Q: What is the target, and where is the site?

A: The target is tRNA pseudouridine synthase A, which converts uridine to pseudouridine in tRNA. The site is mostly loops, mixing hydrophobic patches with charged side chains, many of them arginines.

Q: Here is the target sequence: MTALVRLRLDISYDGSDFAGWARQPGQRTVQGVIEDALARVLRLDPAPVLTVAGRTDAGVHARGQVAHVVVPHAAYTAVNGTLPRRLAGVLPPDVRVWRIAPAPDTFDARFSALSRRYEYRVCDDPVGVEPLRRRDVLWHPRPLNLDRMNAACALLLGEHDFAAYCRRREGATTIRKLLRYEWTREEPRLAVATVEADAFCHSMVRALVGALLMVGDGRRDIEWPAQVLAAGVRDSSVNVAPAHGLSLEEIRYPDAGDFARRAQETRRVRTLNATGGGSAPAEAAGEGADASESSSARVS

The starting design is a 74-residue minibinder: MEPINELKVEYALTAIINLFYDYAAEHGGTTDEIMAALADDQRALRKKYGLNDAEFELFVERFRSFIEEYLASQ

The two are predicted to dock like this:
């Protein structure tokens, strides 16, 4: 019996030149470059397969992405604790794996996650975005009223059916718990959204940002995003914010001894009614109908 | 009894579970319905990783068990 080891990877990337996370035939993807690098450094054929905590669509960045992989224990010990450095020697400059460590067999990068936190960066200066920040800051050349935006965010917090902010699929749940949504002025020209939930449905963060930009620039009232939420169907007047302003910042996990307990907690049936509901299952955040979603249903 | 290469089974299992996560994000269904919907993908992964009969039976059984555990958690 070949001994195996489960490894957690902590990953960051500039998503600008990727067709998203998920491996696709003929496309440059974050998953593909990391799997190929692992195969090369660990001398594995075929390449090992990653499971990611939160898939990101084309153009979306990450500072705190997490994945896991299972590899032969002998291959891992042969690199003697140098795996992140060896990967750095073969990975392109737009992807880094900062840390790799053994994880318990009960750890699942996606299923074990407690929450995901995104940030979205917007410049509302009419003159433009700092040129060195053009890849990760959206230029929105209309003044944003963050007090109005935060008042609107407060109405969205908690557990709801976020179908109006998701690409809805037949039979799939869109019930999520929005833990945090707030806008801060980090610099005079830079507004930053922080969005955290137990999980996100497809395009949810970018749709939430798009709605709040309309509140912030005066096109919609403070109550409008909550009215959209209550209507329960995708509203065509919500403009999904561009990918390049979005970054996955952090994924929270239980303490090591709690992974089995967290899995038990996510098994509870979820329902919503006017006064509350159950727990949402953990799901990875994703982007719209981009190729990253489609490619993971295909084997080529 | 055919030999089992656990690494091949694990690679195939990880790949089909990733496809299942994508399927479940868009669809509901029973375990049997999901297994049927992903049957071509299971066979393609068998071919890709070169799973023999024993390895494929183990792969299918583990995948079915995973789906049942996942659905019980909903």
């Amino acid at each position: 019996m070949t001994a195996l080891v489960r490894l957690r990877l902590d990953i960051s990337y500039d998503g600008s030149d990727f067709a998203g996370w998920a491996r696709q035939p003929g496309q440059r993807t974050v998953q593909g470059v990391i799997e190929d690098a692992l195969a090369r450094v660990l001398r594995l054929d075929p390449a090992p397969v990653l499971t990611v905590a939160g898939r990101t669509d084309a153009g979306v960045h990450a500072r705190g992405q997490v994945a896991h992989v299972v590899v032969p224990h002998a291959a891992y010990t042969a690199v003697n604790g140098t795996l992140p450095r060896r990967l750095a020697g073969v990975l392109p400059p737009d992807v880094r794996v900062w840390r790799i460590a053994p994880a318990p067999d009960t750890f699942d990068a996606r299923f074990s996650a407690l929450s995901r936190r995104y940030e979205y960066r917007v410049c509302d200066d009419p003159v433009g975005v700092e040129p060195l920040r053009r890849r990760d800051v959206l230029w929105h050349p209309r003044p944003l009223n963050l007090d109005r935006m935060n008042a609107a965010c407060a109405l969205l917090l908690g557990e709801h059916d976020f179908a109006a902010y998701c690409r809805r699929r037949e039979g799939a749940t869109t019930i999520r718990k929005l833990l945090r949504y707030e806008w801060t002025r980090e610099e005079p020209r830079l507004a930053v959204a922080t969005v955290e939930a137990d999980a996100f449905c497809h395009s949810m963060v970018r749709a939430l940002v798009g709605a709040l930009l309309m509140v912030g620039d005066g096109r919609r009232d403070i109550e409008w995003p909550a009215q959209v939420l209550a209507a329960g169907v995708r509203d065509s007047s919500v403009n999904v914010a561009p990918a390049h302003g979005l970054s996955l910042e952090e994924i929270r996990y239980p303490d090591a001894g709690d992974f089995a307990r967290r899995a038990q907690e996510t098994r509870r049936v979820r329902t919503l009614n006017a006064t509350g509901g159950g727990s949402a299952p953990a799901e990875a955040a994703g982007e719209g109908a981009d190729a990253s979603e489609s490619s993971s249903a295909r084997v080529s | 009894m055919e030999p089992i290469n656990e690494l091949k089974v694990e690679y195939a299992l990880t790949a089909i579970i990733n496809l299942f996560y994508d399927y479940a994000a868009e669809h509901g269904g029973t375990t049997d319905e999901i297994m049927a919907a992903l049957a071509d993908d299971q066979r393609a992964l068998r071919k890709k990783y070169g799973l023999n009969d024993a390895e494929f039976e183990l792969f299918v059984e583990r995948f079915r068990s995973f789906i049942e555990e996942y659905l019980a958690s909903q």

How are substitutions judged?

A: Each round is compared with the working design, the best so far. All structures and outcomes are predictions, based on a modeled interface score rather than on measurement.

Q: What do Glu6Asp and Thr14Val do in the binder's first helix?

A: The pair is far inferior by the score. Glu6 grazes target Met1 and Thr14 rests on target Val49, but the variant has no reliable placement. The contacts cannot say whether the shorter acid or the lost hydroxyl is responsible.

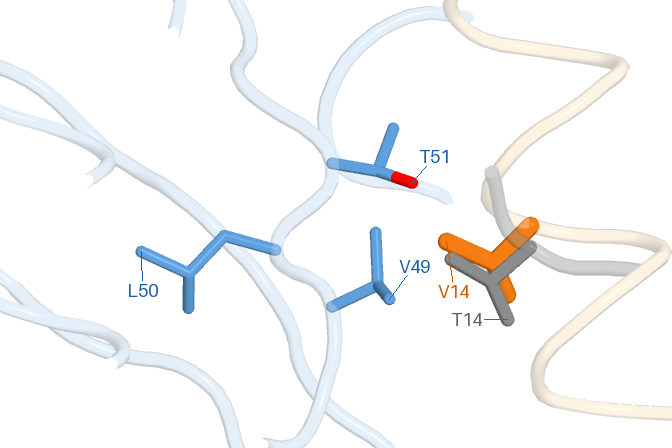
Thr14Val, with the old side chain gray, the new one orange, and target Val49, Leu50 and Thr51 blue. Throughout, dashed lines are the polar contacts of just the one model drawn; the text goes by what most predictions agree on, which may be fewer bonds.

Q: What about Glu26Lys, in the loop after that helix?

A: The score is essentially level, so Glu26 stays. Either side chain only brushes the target loop around Glu170 and Ala172, which may explain why reversing the charge matters little.

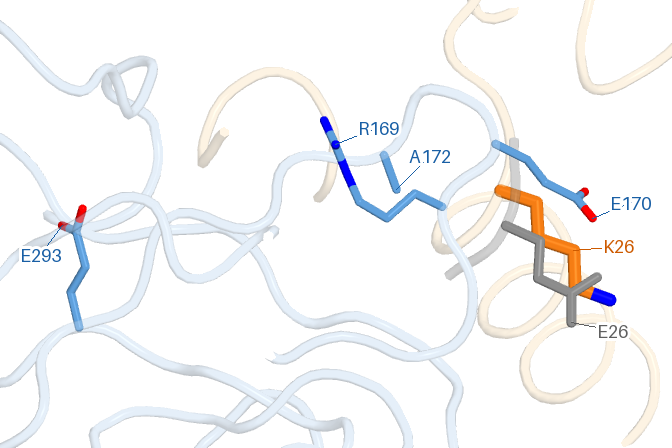
Glu26Lys beside target Arg169, Glu170 and Ala172.

Q: And Asp22Leu with Gln74His?

A: By the score, this is far inferior. Leucine touches target Arg55 but cannot keep aspartate's salt bridge to it. At the binder's end, His74 meets target Phe111, whereas Gln74 had a backbone hydrogen bond with target Arg267. The binder shifts, and its Glu69 loses a salt bridge to Arg267. Either substitution could contribute.

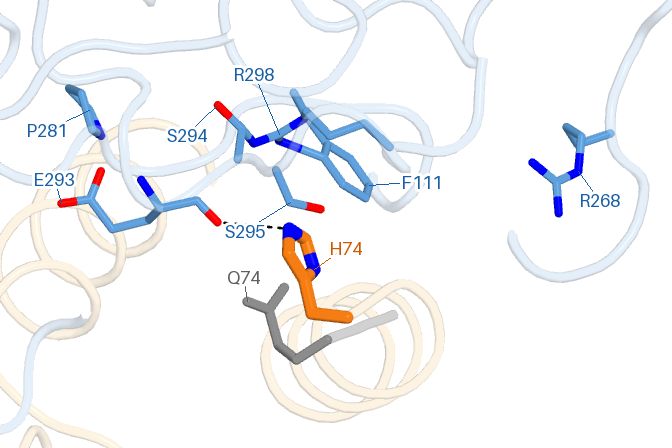
Gln74His with target Phe111, Arg268 and Pro281.

Q: How do His27Tyr and Ser73Ala fare?

A: They are far superior by the score, and both enter the working design. His27 hardly reaches the target, while the larger Tyr27 lies against target Arg169, Gly171 and Ala172. In the third helix, Ala73 trades serine's contacts with target Arg267 and Arg268 for Phe111. The binder shifts, and its Tyr11 gains a hydrogen bond to the backbone of target Pro46. Neither substitution can take sole credit.

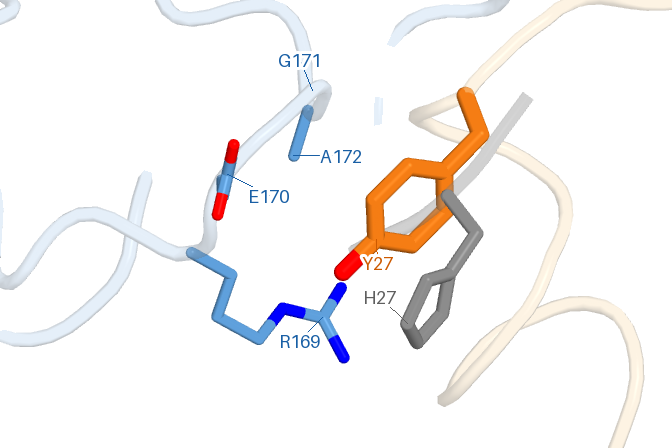
His27Tyr beside target Arg169, Gly171 and Ala172.

Q: What comes of Asn18Arg with Tyr27Asn?

A: The result is far inferior by the score, with no dependable pose. Binder Asn18 hydrogen-bonds to target Thr51 and the Leu50 backbone, a geometry a long arginine may not match. Losing the Tyr27 ring could also hurt.

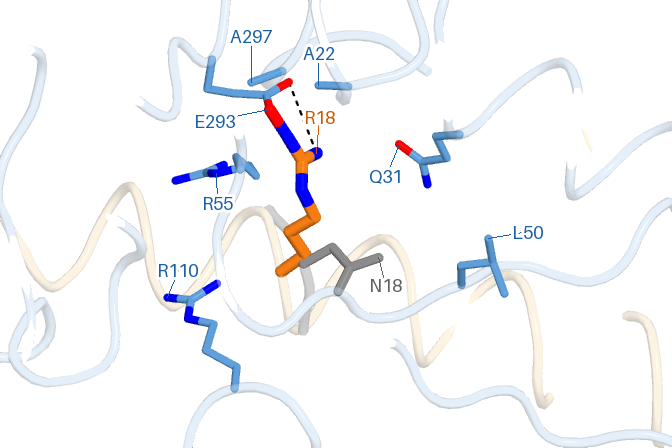
Asn18Arg with target Gln31, Leu50 and Arg55.

Q: And Glu10Asn with Leu19Pro?

A: This round is also far inferior by the score. Glu10 contacts target Leu4, Val70 and Arg6, and Leu19 leans on target Arg298, but the variant cannot be placed confidently. Proline lacks a backbone amide hydrogen and may disrupt the first helix, though its effect is not isolated.

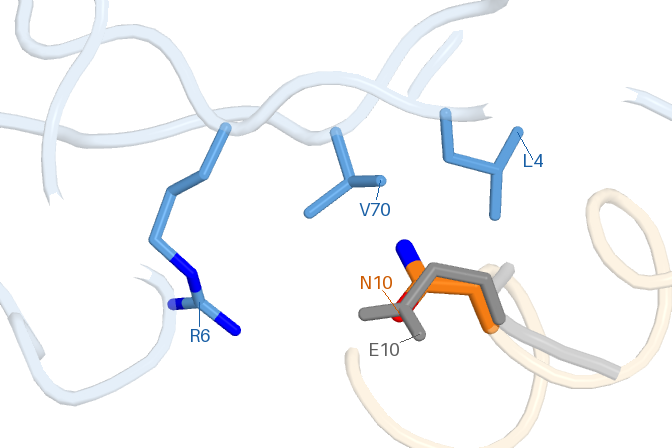
Glu10Asn beside target Leu4, Arg6 and Val70.

Q: What about Tyr21Lys with Lys48Tyr?

A: The score rates them far inferior. Tyr21 lies against target Thr51 and Arg110 and hydrogen-bonds to Asp108, while Lys48, in the second helix, bonds to the backbone of target Ser300. No trustworthy pose remains to show which loss matters more.

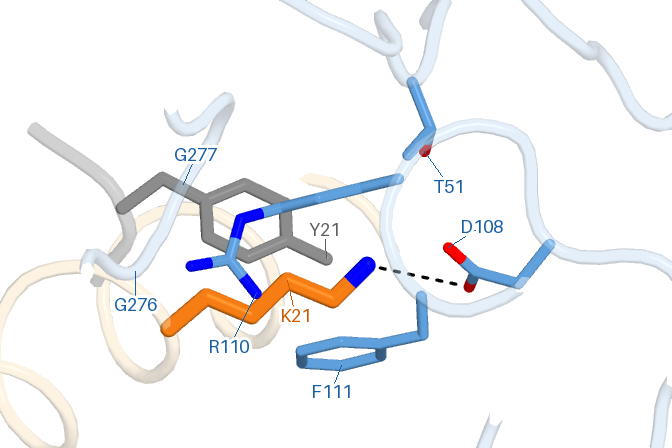
Tyr21Lys among target Thr51, Asp108 and Arg110.

Q: What does Leu7Tyr do, early in the first helix?

A: It is far inferior by the score. Leucine touches target Pro72, and tyrosine adds Thr2 and Leu4, but binder Tyr11 loses its hydrogen bond to target Pro46. The larger ring may disturb its neighbor one helical turn away.

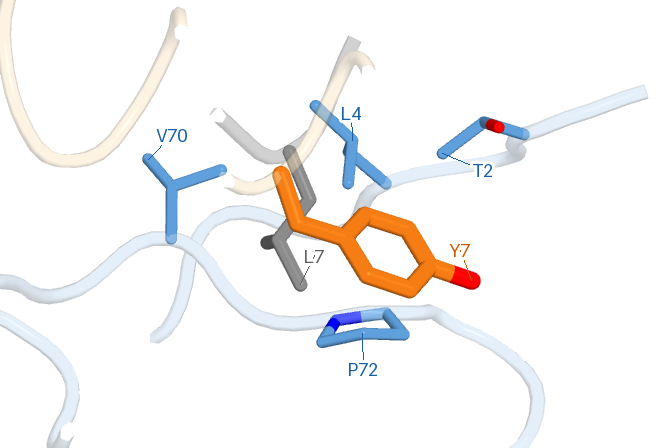
Leu7Tyr near target Thr2, Leu4 and Pro72.

Q: And Glu10Ala?

A: This substitution is superior by the score and is carried forward. Alanine keeps the contact with target Val70 while giving up target Leu4 and a salt bridge to Arg6. Those losses do not explain the gain, though a small, helix-favoring side chain may suit this partly hydrophobic spot.

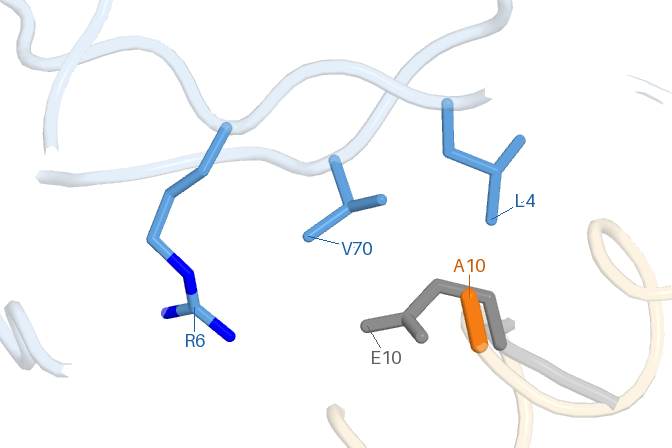
Glu10Ala beside target Leu4, Arg6 and Val70.

Q: How does Leu7Tyr fare with Ala10 in place?

A: Again it is far inferior by the score. Leu7 now reaches target Leu4 and Pro72, while tyrosine retains only Pro72. Trimming binder position 10 is apparently not enough to accommodate the ring.

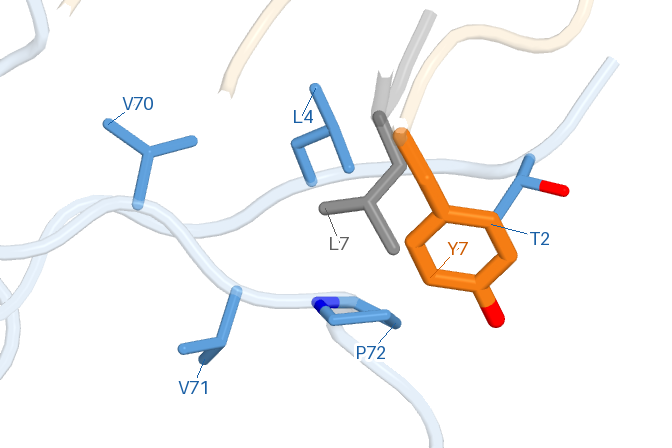
Leu7Tyr with target Leu4, Val71 and Pro72.

Q: What about Leu7Tyr together with Tyr11Val?

A: The combination is superior by the score and becomes the working design. Tyr7 nestles among target Leu4, Leu44, Pro46, Val71 and Pro72, and takes over the Pro46 backbone hydrogen bond from Tyr11. Val11 sits against target Pro46 and Val49. Since Leu7Tyr alone is harmful, the smaller valine probably makes room for it.

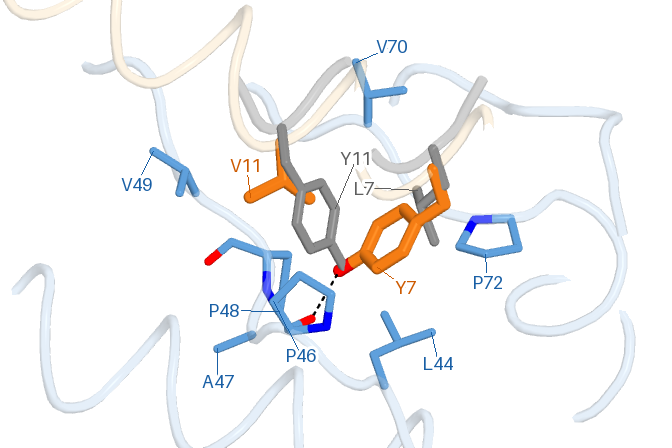
Leu7Tyr and Tyr11Val among target Leu44, Pro46, Val49 and Pro72.

Q: What follows from Leu19Arg and Ala44Gly?

A: They are inferior by the score. Leu19 rests on target Arg298 and second-helix Ala44 on target Val299, and neither replacement holds a lasting contact. Arginine may be repelled by Arg298, while glycine removes a methyl group and tends to loosen helices.

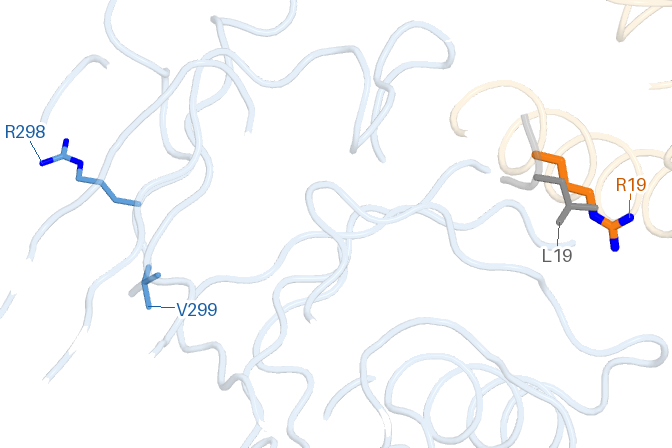
Leu19Arg near target Arg298 and Val299.

Q: And Phe66Ala, in the third helix?

A: That is inferior by the score. Phe66 only skims target Asp108, and alanine has no stable contact. Yet the binder shifts, its Tyr21 leaving target Thr51 and its Asp22 losing contacts with target Arg55 and Arg169. The ring may help hold the binder's own shape.

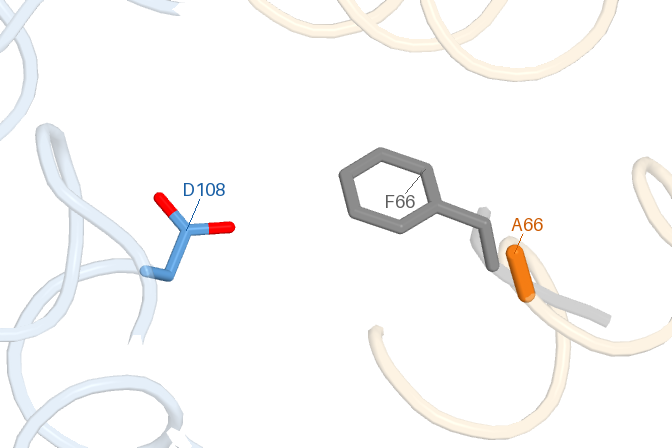
Phe66Ala with target Asp108.

Q: How about Val11Phe with Ala25Ile?

A: By the score, the pair is far inferior. Phe11 lies along target Pro46, Ala47 and Pro48, as Tyr11 did, and binder Tyr7 loses target Leu4, Leu44 and its Pro46 hydrogen bond, bonding to the Asp45 backbone instead. This suggests competition between the rings. Ile25, which loses alanine's faint touch on target Ala282, may contribute.

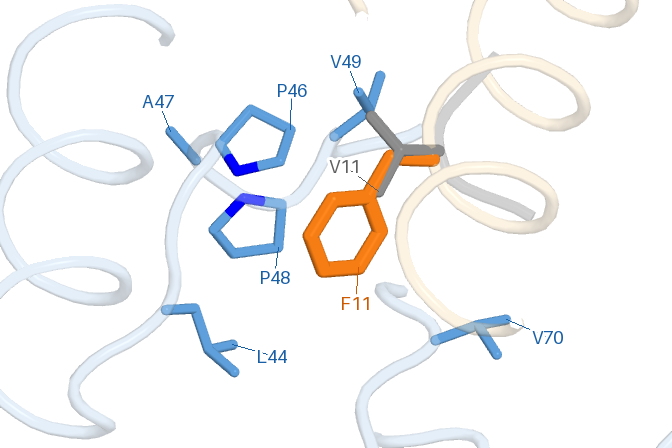
Val11Phe beside target Pro46, Ala47 and Pro48.

Q: What do Tyr21Glu and Lys48Thr give?

A: They give a design that is inferior by the score. In a shifted pose, Glu21 gains a salt bridge to target Arg267 but puts negative charge near target Asp108, tyrosine's former hydrogen-bond partner. The shorter Thr48 loses target Ser300. Both repulsion and lost reach are plausible causes.

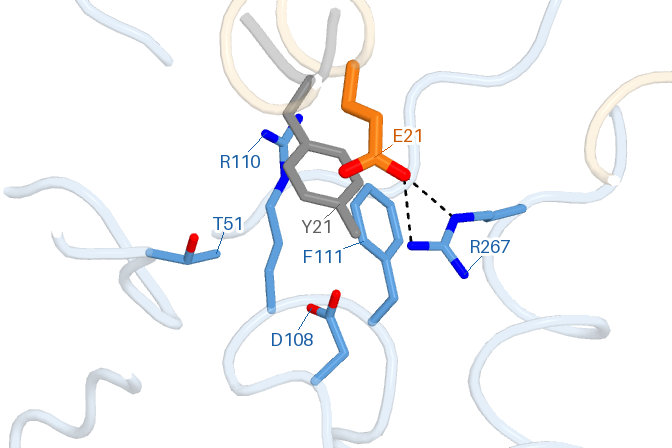
Tyr21Glu among target Asp108, Phe111 and Arg267.

Q: And Val11Glu with Ala15Leu?

A: This variant comes out far inferior by the score. Glu11 touches target Pro48 and hydrogen-bonds to the Val49 backbone, but gives up valine's packing against Pro46 and Val49. Leu15 presses on target Val49, which alanine scarcely reached. Charge on a hydrophobic patch, crowding, or both may be the cost.

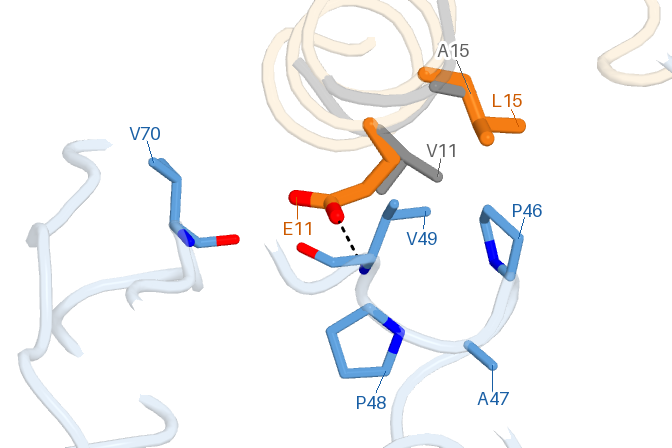
Val11Glu and Ala15Leu near target Pro46, Pro48 and Val49.

Q: What happens with Asp22Glu and Gln74His?

A: The score is about unchanged, and the working design stays. Glu22 keeps the salt bridge to target Arg55 and exchanges the one to Arg110 for Arg169. His74 settles against target Phe111 and Pro281, where glutamine made only glancing contacts. The contrast with the Asp22Leu round, which also had His74, suggests the acid matters, although the backgrounds differ.

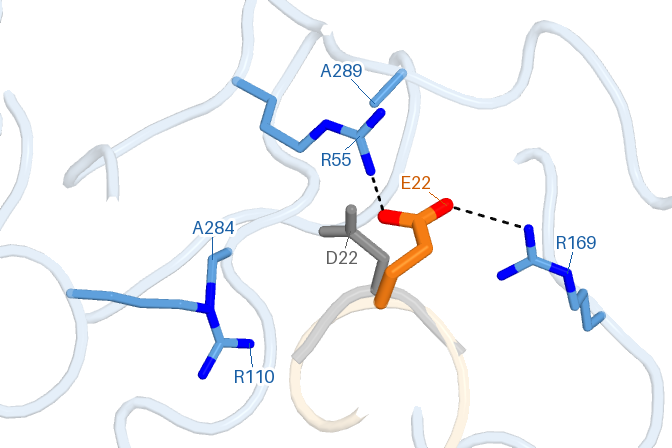
Asp22Glu among target Arg55, Arg110 and Arg169.

Q: Which design is best overall?

A: It is the one carrying Leu7Tyr, Glu10Ala, Tyr11Val, His27Tyr and Ser73Ala. It is far superior to the start by the score, and its interface is predicted with confidence.

Its sequence is: MEPINEYKVAVALTAIINLFYDYAAEYGGTTDEIMAALADDQRALRKKYGLNDAEFELFVERFRSFIEEYLAAQ

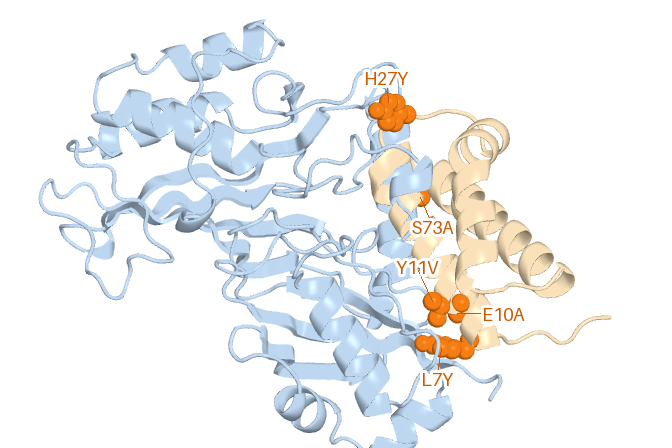
The final complex, with the target pale blue, the binder pale orange and side chains that differ from the start as orange spheres.

Q: What does this target want from a binder?

A: The predictions favor an interface carried by the first helix. At one end, binder Tyr7 and a compact, nonpolar Val11 cover the hydrophobic patch around target Pro46, with a small Ala10 alongside. Further on, they favor keeping Asn18 for hydrogen bonds, Leu19 against target Arg298, aromatic Tyr21 beside target Asp108, and an acid at 22 facing target Arg55. Binder Tyr27, Ala44, Lys48 and Ala73 extend the interface, and Phe66 may support it. Much of this evidence comes from paired substitutions, so individual roles remain inferences.

The predictions disfavor large rings at both 7 and 11, and trimming Phe66 to alanine. With less certainty, they argue against charge at 11, 18, 19 or 21, losing the acid at 22, and proline or glycine within the helices.